# A minibinder on the strands and loops of a DUF4258 protein

The surface covered by the binder consisted of β-strands, bearing both hydrophobic and charged side chains, and the loops beside them. It belonged to a DUF4258 domain-containing protein from Thermoproteota. Everything said here about structures and binding comes from computational prediction, not from measurement.

Target sequence: MSVEKCISKPGAVTVSLVEGYIQVNNNTPCHLHVKALEVEHTITTLVYEPGSIEPTKSAKRHIRERINVDAVIPPGDRLRIYFGPHENVDRVVVIVGDEYGREYRIVTPIVRFEEEEKGKE

Starting binder, 88 residues: NLNMNDADLDELLDLFGDFPPQIKEELKKPLRKGVAEFKRAIRRGEPAEAITARLYRMLKKAFDEMEGVMAEEWKIALIFSFIRRAFQ

This is the structural model for those sequences.
């Protein structure tokens, strides 16, 4: 079965945020080669005018951080990746590769446990 | 990654903002100290959890002392991104 067919159903790959970890679950009958995660954050940052060291305002910045993984998840298994606090994470994109070097981007809703962590600093 | 250099730190900081060179240099100072501390902790054979906690405390203190830096969530995100890169 091709990788594309393995991941075509909803819920084929799911992502959970548990304590300080990102968990990637392989709910397919296939071995999945996860090349990377792209973790999207939204944070407030300072904006500077060209040539100035004085900030003019604050703005929301959307950050896409790539975490290289290069691991195979067996059918029905999961991968745990230490991340740290995840309160600012909006989305996790799972990058899966096939034997021909093609990449497939899997966007799935994230599931959080310990939702109360957002309010602690 | 025992060999994180200034270019690696520039790349990290560019992910988190479009900072003037002077501001980026000020942010790199504590990060360089973090690289040195990471190297020492690895050589001492400290477990990953202990290294993470030490780097976090060190960098958080340094960034909290910088007037007008960023919101709390920004500092935490940057620190953990640095730690993740150190362990890659």
């Amino acid at each position: 079965m091709s990788v594309e067919k393995c991941i075509s159903k909803p819920g084929a790959v799911t992502v959970s945020l548990v304590e300080g970890y990102i968990q990637v679950n392989n709910n397919t009958p296939c071995h999945l080669h996860v090349k990377a995660l792209e973790v999207e954050h939204t944070i407030t940052t300072l904006v500077y005018e060209p040539g100035s060291i004085e900030p003019t305002k604050s703005a929301k910045r959307h950050i896409r951080e790539r975490i290289n993984v290069d691991a195979v998840i067996p059918p029905g298994d999961r991968l745990r990746i230490y991340f740290g606090p995840h309160e600012n994470v909006d989305r996790v994109v799972v990058i899966v590769g096939d034997e021909y070097g093609r990449e497939y981007r899997i966007v799935t809703p994230i599931v959080r446990f310990e939702e109360e962590e957002k309010g602690k600093e | 990654n025992l060999n994180m250099n200034d270019a690696d730190l520039d790349e990290l900081l560019d992910l988190f903002g479009d900072f003037p060179p002077q501001i980026k240099e000020e942010l790199k100072k504590p990060l360089r100290k973090g690289v040195a501390e990471f190297k020492r902790a690895i050589r001492r054979g400290e477990p990953a959890e202990a290294i993470t906690a030490r780097l976090y405390r060190m960098l958080k203190k340094a960034f909290d002392e910088m007037e007008g830096v960023m919101a709390e969530e920004w500092k935490i995100a940057l620190i953990f991104s640095f730690i993740r890169r150190a362990f890659q």

The binder's helix 1 lay against target Ile43, Arg61 and Ile63. The following loop and helix 2 met target Tyr48 and Ile53, while helix 4 reached from target Thr44 and Thr45 to Glu65 and the loop at Phe83 to Pro85. Each trial made one change to the binder and was compared with the working design, the best up to that point.

## The loop after helix 1 and the far end of helix 4

In trial 1, Asp18→Gln left predicted binding about the same and was not kept. This loop aspartate had formed a salt bridge with target Arg61, whereas neutral glutamine only grazed Arg61 and Tyr48. The bridge therefore seemed dispensable.

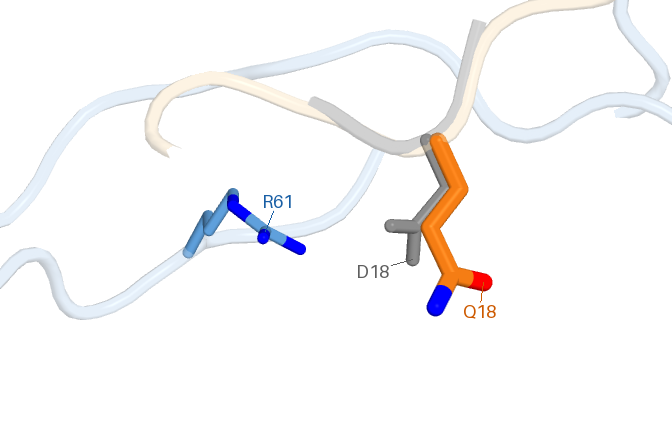
Asp18→Gln beside target Arg61, with the old side chain in gray, the new one in orange and target residues in blue. These views use one predicted model apiece and draw its polar contacts as dashes; some don't hold up in repeat predictions, and the text doesn't count them.

Arg84→Ser, in trial 2, was predicted to bind far worse. From helix 4, arginine had formed a salt bridge with target Glu65, hydrogen-bonded to the backbone of target Phe83 and rested against that residue. Short serine hardly reached target Glu65 and Ile67. Binder Arg85 took up a bridge to Glu65, apparently a poor substitute.

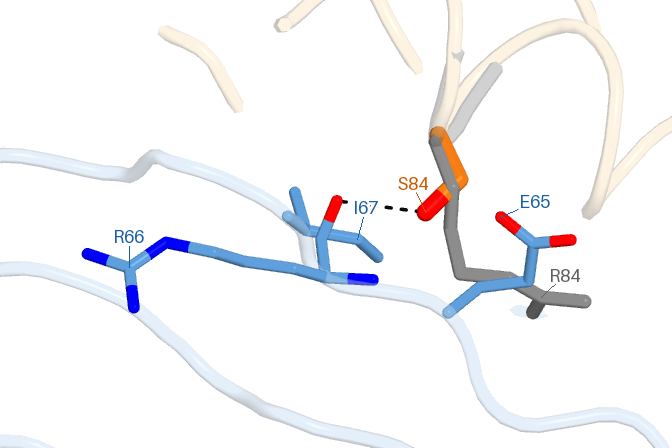
Arg84→Ser near target Glu65, Arg66 and Ile67, with the old binder laid onto the new pose.

Trial 3, Pro20→Trp, probably diminished predicted binding. The loop proline had nestled against target Tyr48 and Ile53. Tryptophan met target Pro50 instead, and binder Gln22 lost Ile53, suggesting that the bulky ring did not fit where proline had.

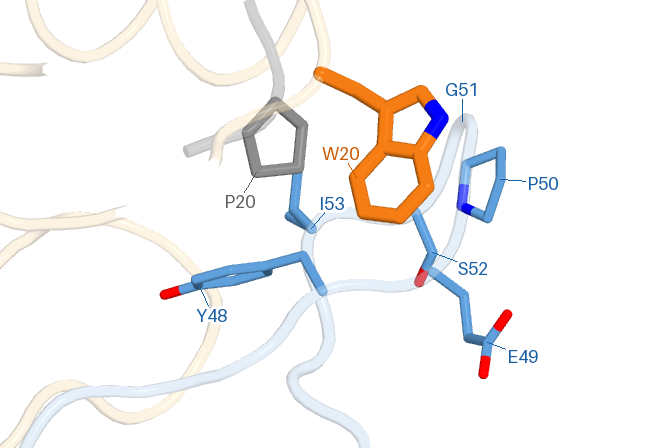
Pro20→Trp beside the target loop from Tyr48 to Ile53.

With Arg84→Ile in trial 4, computed binding went down sharply. Isoleucine touched target Tyr82 but could supply neither arginine's charge nor its side-chain hydrogen bond. Binder Phe80 also lost target Gly84 and Pro85, and Arg85 again bridged to Glu65 without rescuing the design.

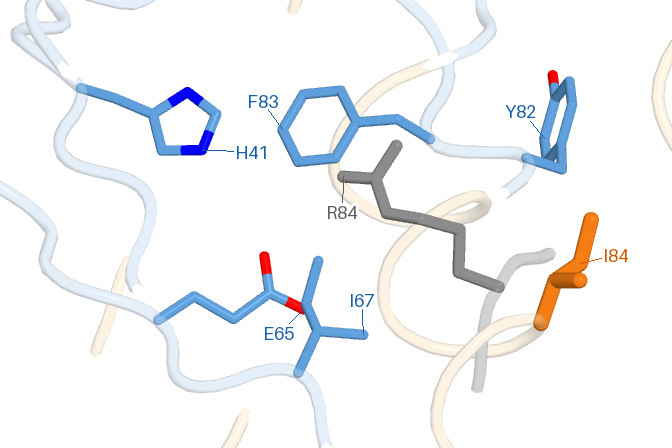
Arg84→Ile among target His41, Glu65, Ile67, Tyr82 and Phe83.

Ser81→Leu, in trial 5, was about level by the score, so the starting sequence remained the working design. On helix 4, serine's hydrogen bond to target Glu65 gave way to nonpolar contact with the same residue, apparently an even exchange.

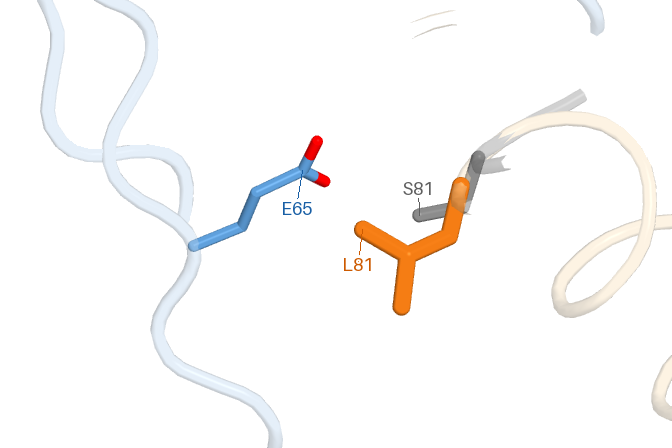
Ser81→Leu next to target Glu65.

In trial 6, Phe19→His was predicted to bind better, and it entered the working design. The loop phenylalanine had leaned on target Tyr48, but histidine made no lasting contact with the target. Binder Ile23 gained target Ile53, and binder Phe80 gained target Tyr82. The smaller, more polar ring may have let the binder settle differently, though its own contacts did not explain the gain.

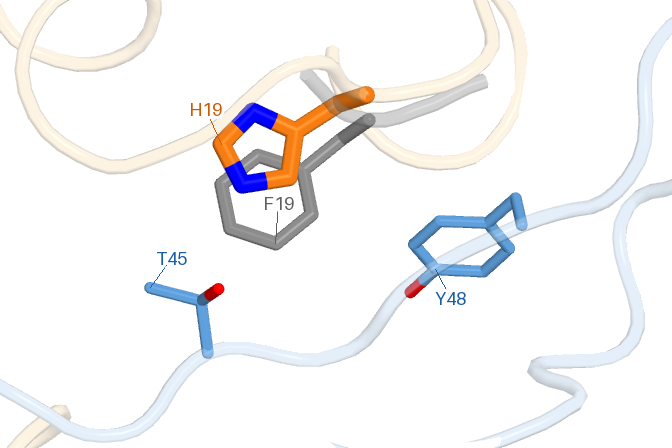
Phe19→His near target Thr45 and Tyr48.

The predicted effect of Ser81→Lys, in trial 7, was strongly negative. Lysine replaced the hydrogen bond to target Glu65 with a salt bridge, but binder Leu15 lost Glu65, Asp18 lost target Arg61, and Ala71 lost target Thr44. A further positive charge close to binder Arg84 may have unsettled the fit.

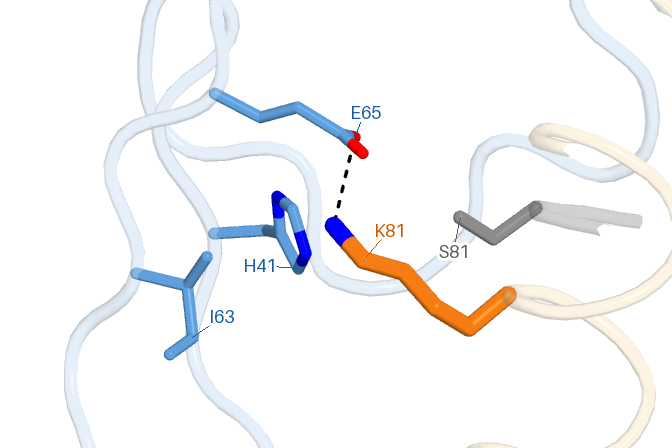
Ser81→Lys with target His41, Ile63 and Glu65.

Trial 8, Arg84→Val, was far inferior by the score. Valine touched target Ile67 and Phe83, but arginine's salt bridge and backbone hydrogen bond were gone, as were the same distant contacts lost in trial 7. Serine, isoleucine and valine together suggested that this position needed arginine's reach and charged tip.

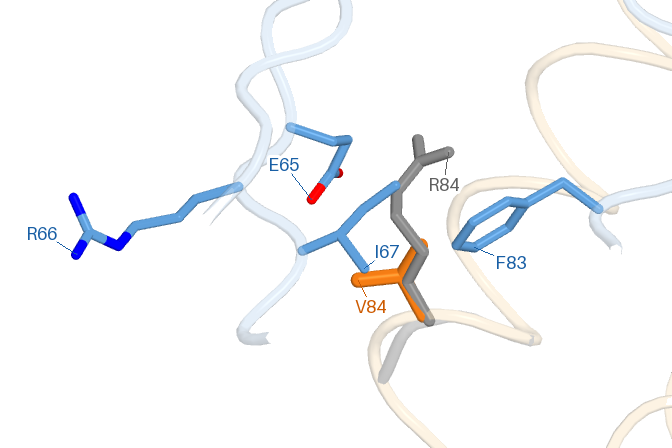
Arg84→Val near target Glu65, Arg66, Ile67 and Phe83, with the old binder laid onto the new pose.

## The strand from Ile43 to Leu46 and the Tyr48 loop

Phe16→His, in trial 9, was predicted to diminish binding. On helix 1, histidine kept phenylalanine's contacts with target Ile43 and Ile63 and added a hydrogen bond from its backbone to target Thr45. A polar ring was presumably a poorer partner for these isoleucines.

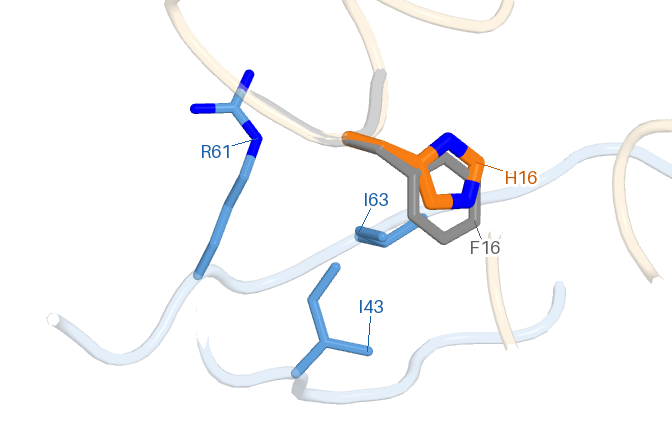
Phe16→His against target Ile43, Arg61 and Ile63.

In trial 10, Ala71→Leu sent computed binding steeply down. The alanine, in the loop before helix 4, had sat against target Thr44, while leucine found no stable contact. The binder shifted, its residues 14 and 15 lost their backbone hydrogen bonds to target Arg61, and new contacts gathered around target Tyr82. There was probably too little room for leucine in the original pose.

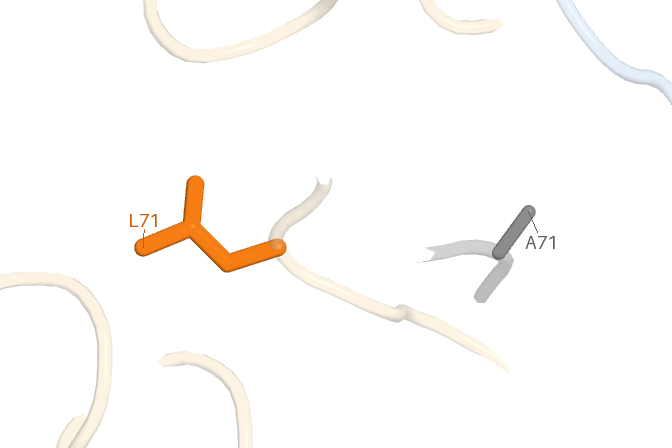
Ala71→Leu, with the old binder laid onto the new pose and no target residue near enough to draw.

Pro20→Arg was predicted to bind much worse in trial 11. Arginine touched and hydrogen-bonded to target Tyr48 but gave up proline's contact with Ile53. Binder Asp18, Gln22 and Ile23 also lost contacts with target Arg61, Ile53 and Tyr48, respectively. As with tryptophan, the likely cost was losing a compact, rigid residue that shaped the loop.

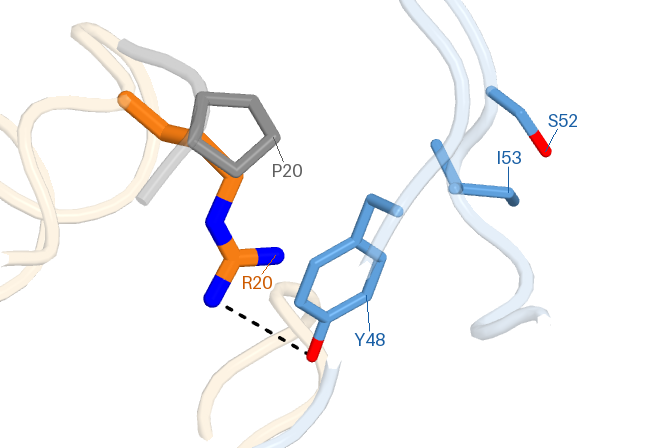
Pro20→Arg beside target Tyr48, Ser52 and Ile53.

Trial 12, Trp74→Gln, was predicted to boost binding and joined His19 in the working design. Glutamine, on helix 4, preserved tryptophan's contacts with target Ile43 and Thr45 and added a hydrogen bond to the backbone of target Leu46. The backbone of binder Val69 also bonded to target Tyr48, and binder Ala71 gained target Thr45. The slimmer amide seemed to allow a closer fit along the strand, outweighing losses that included the salt bridge from binder Glu73 to target Lys60.

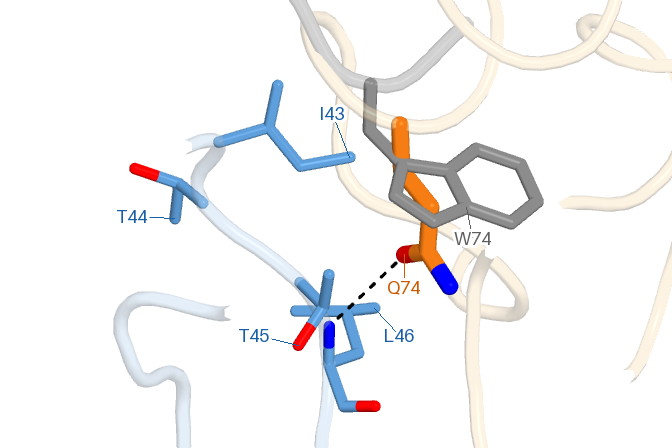
Trp74→Gln along target Ile43, Thr44, Thr45 and Leu46.

## Around Glu65 and the Tyr82 to Pro85 segment

Ser81→Phe, in trial 13, made little difference to computed binding and was not kept. The ring traded serine's hydrogen bond for contacts with target His41, Ile63 and Glu65, while binder Phe16 lost His41 and Leu15 lost Glu65. Since leucine had also been tolerated, bulk alone seemed unlikely to explain the lysine result.

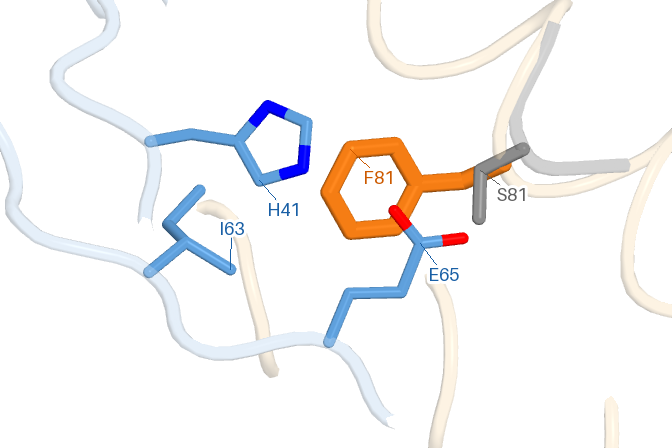
Ser81→Phe among target His41, Ile63 and Glu65.

In trial 14, Phe80→His was predicted to bind about equally well, and the working design stayed unchanged. Phenylalanine, on helix 4, had lain against target Tyr82, Gly84 and Pro85. Histidine still covered Gly84 and Pro85 and hydrogen-bonded to Tyr82, so either flat ring appeared to suit this loop.

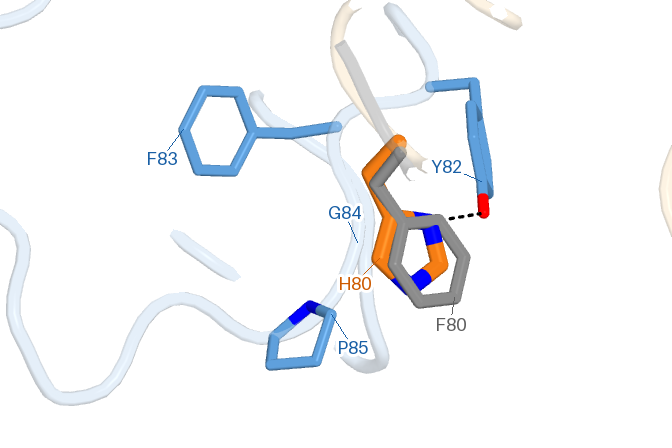
Phe80→His against target Tyr82, Phe83, Gly84 and Pro85.

For Phe80→Arg, in trial 15, the predicted effect was negative. Arginine touched target Phe83 and Gly84 and hydrogen-bonded to target His41 and the Pro85 backbone. However, binder Arg84 lost its bond to the Phe83 backbone, and binder Phe16 lost His41 and Ile43. The new bonds seem to have come at the expense of more useful contacts.

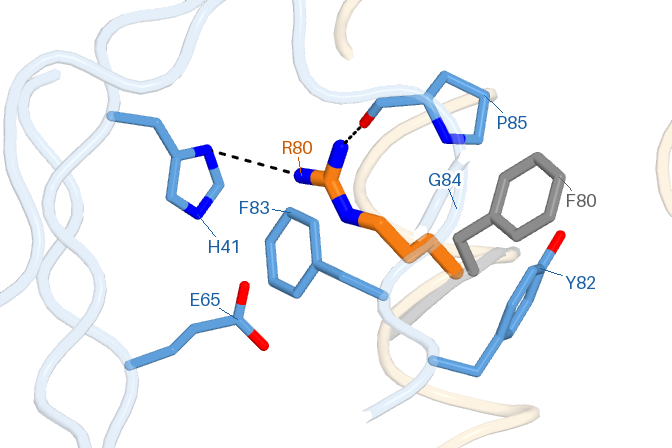
Phe80→Arg near target His41, Glu65 and Tyr82 to Pro85.

With Leu15→Gln in trial 16, computed binding held roughly steady, and the change was not adopted. On helix 1, glutamine retained the backbone hydrogen bond to target Arg61 and the contact with Ile63. It exchanged leucine's contact with target Glu65 for a hydrogen bond to the Arg64 backbone, apparently an even trade.

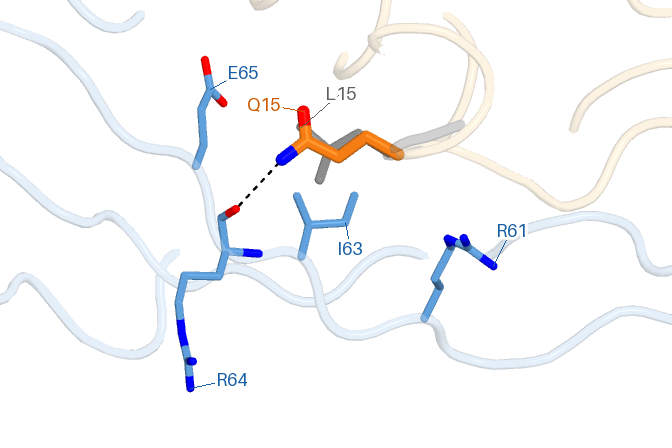
Leu15→Gln alongside target Arg61, Ile63, Arg64 and Glu65.

## What the target wants

The best design came from trial 12 and carried Phe19→His/Trp74→Gln. It was predicted to bind far better than the start, with a confidently modelled interface.

Final binder: NLNMNDADLDELLDLFGDHPPQIKEELKKPLRKGVAEFKRAIRRGEPAEAITARLYRMLKKAFDEMEGVMAEEQKIALIFSFIRRAFQ

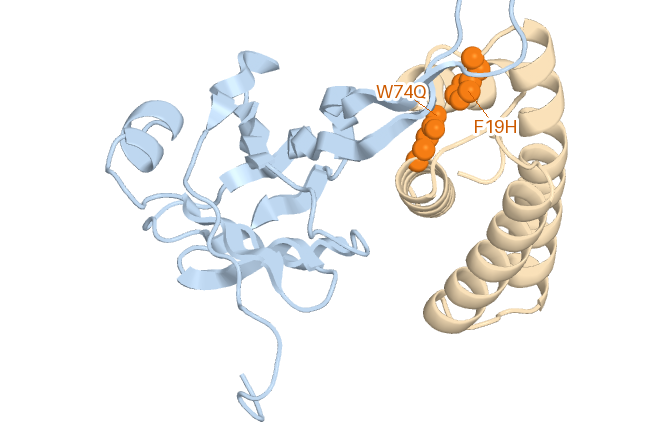
The final complex, with the target in pale blue, the binder in pale orange and the side chains that differ from the start as orange spheres.

The predictions favor a binder with arginine at 84, reaching both target Glu65 and the Phe83 backbone, and a hydrophobic ring at 16 over target Ile43 and Ile63. They favor proline at 20 beside target Tyr48, a small residue at 71 against Thr44, and glutamine at 74 to bond with the Leu46 backbone. At 19, they prefer histidine to phenylalanine, even without direct contact.

Binder positions 15 and 18 tolerated glutamine, 80 accepted phenylalanine or histidine, and 81 accepted serine, leucine or phenylalanine. The predictions argue against short, uncharged residues at 84, a polar ring at 16, extra bulk at 71 and probably large replacements generally at 20. They also disfavor positive charge at 80 or 81, where new polar bonds came with lost contacts elsewhere.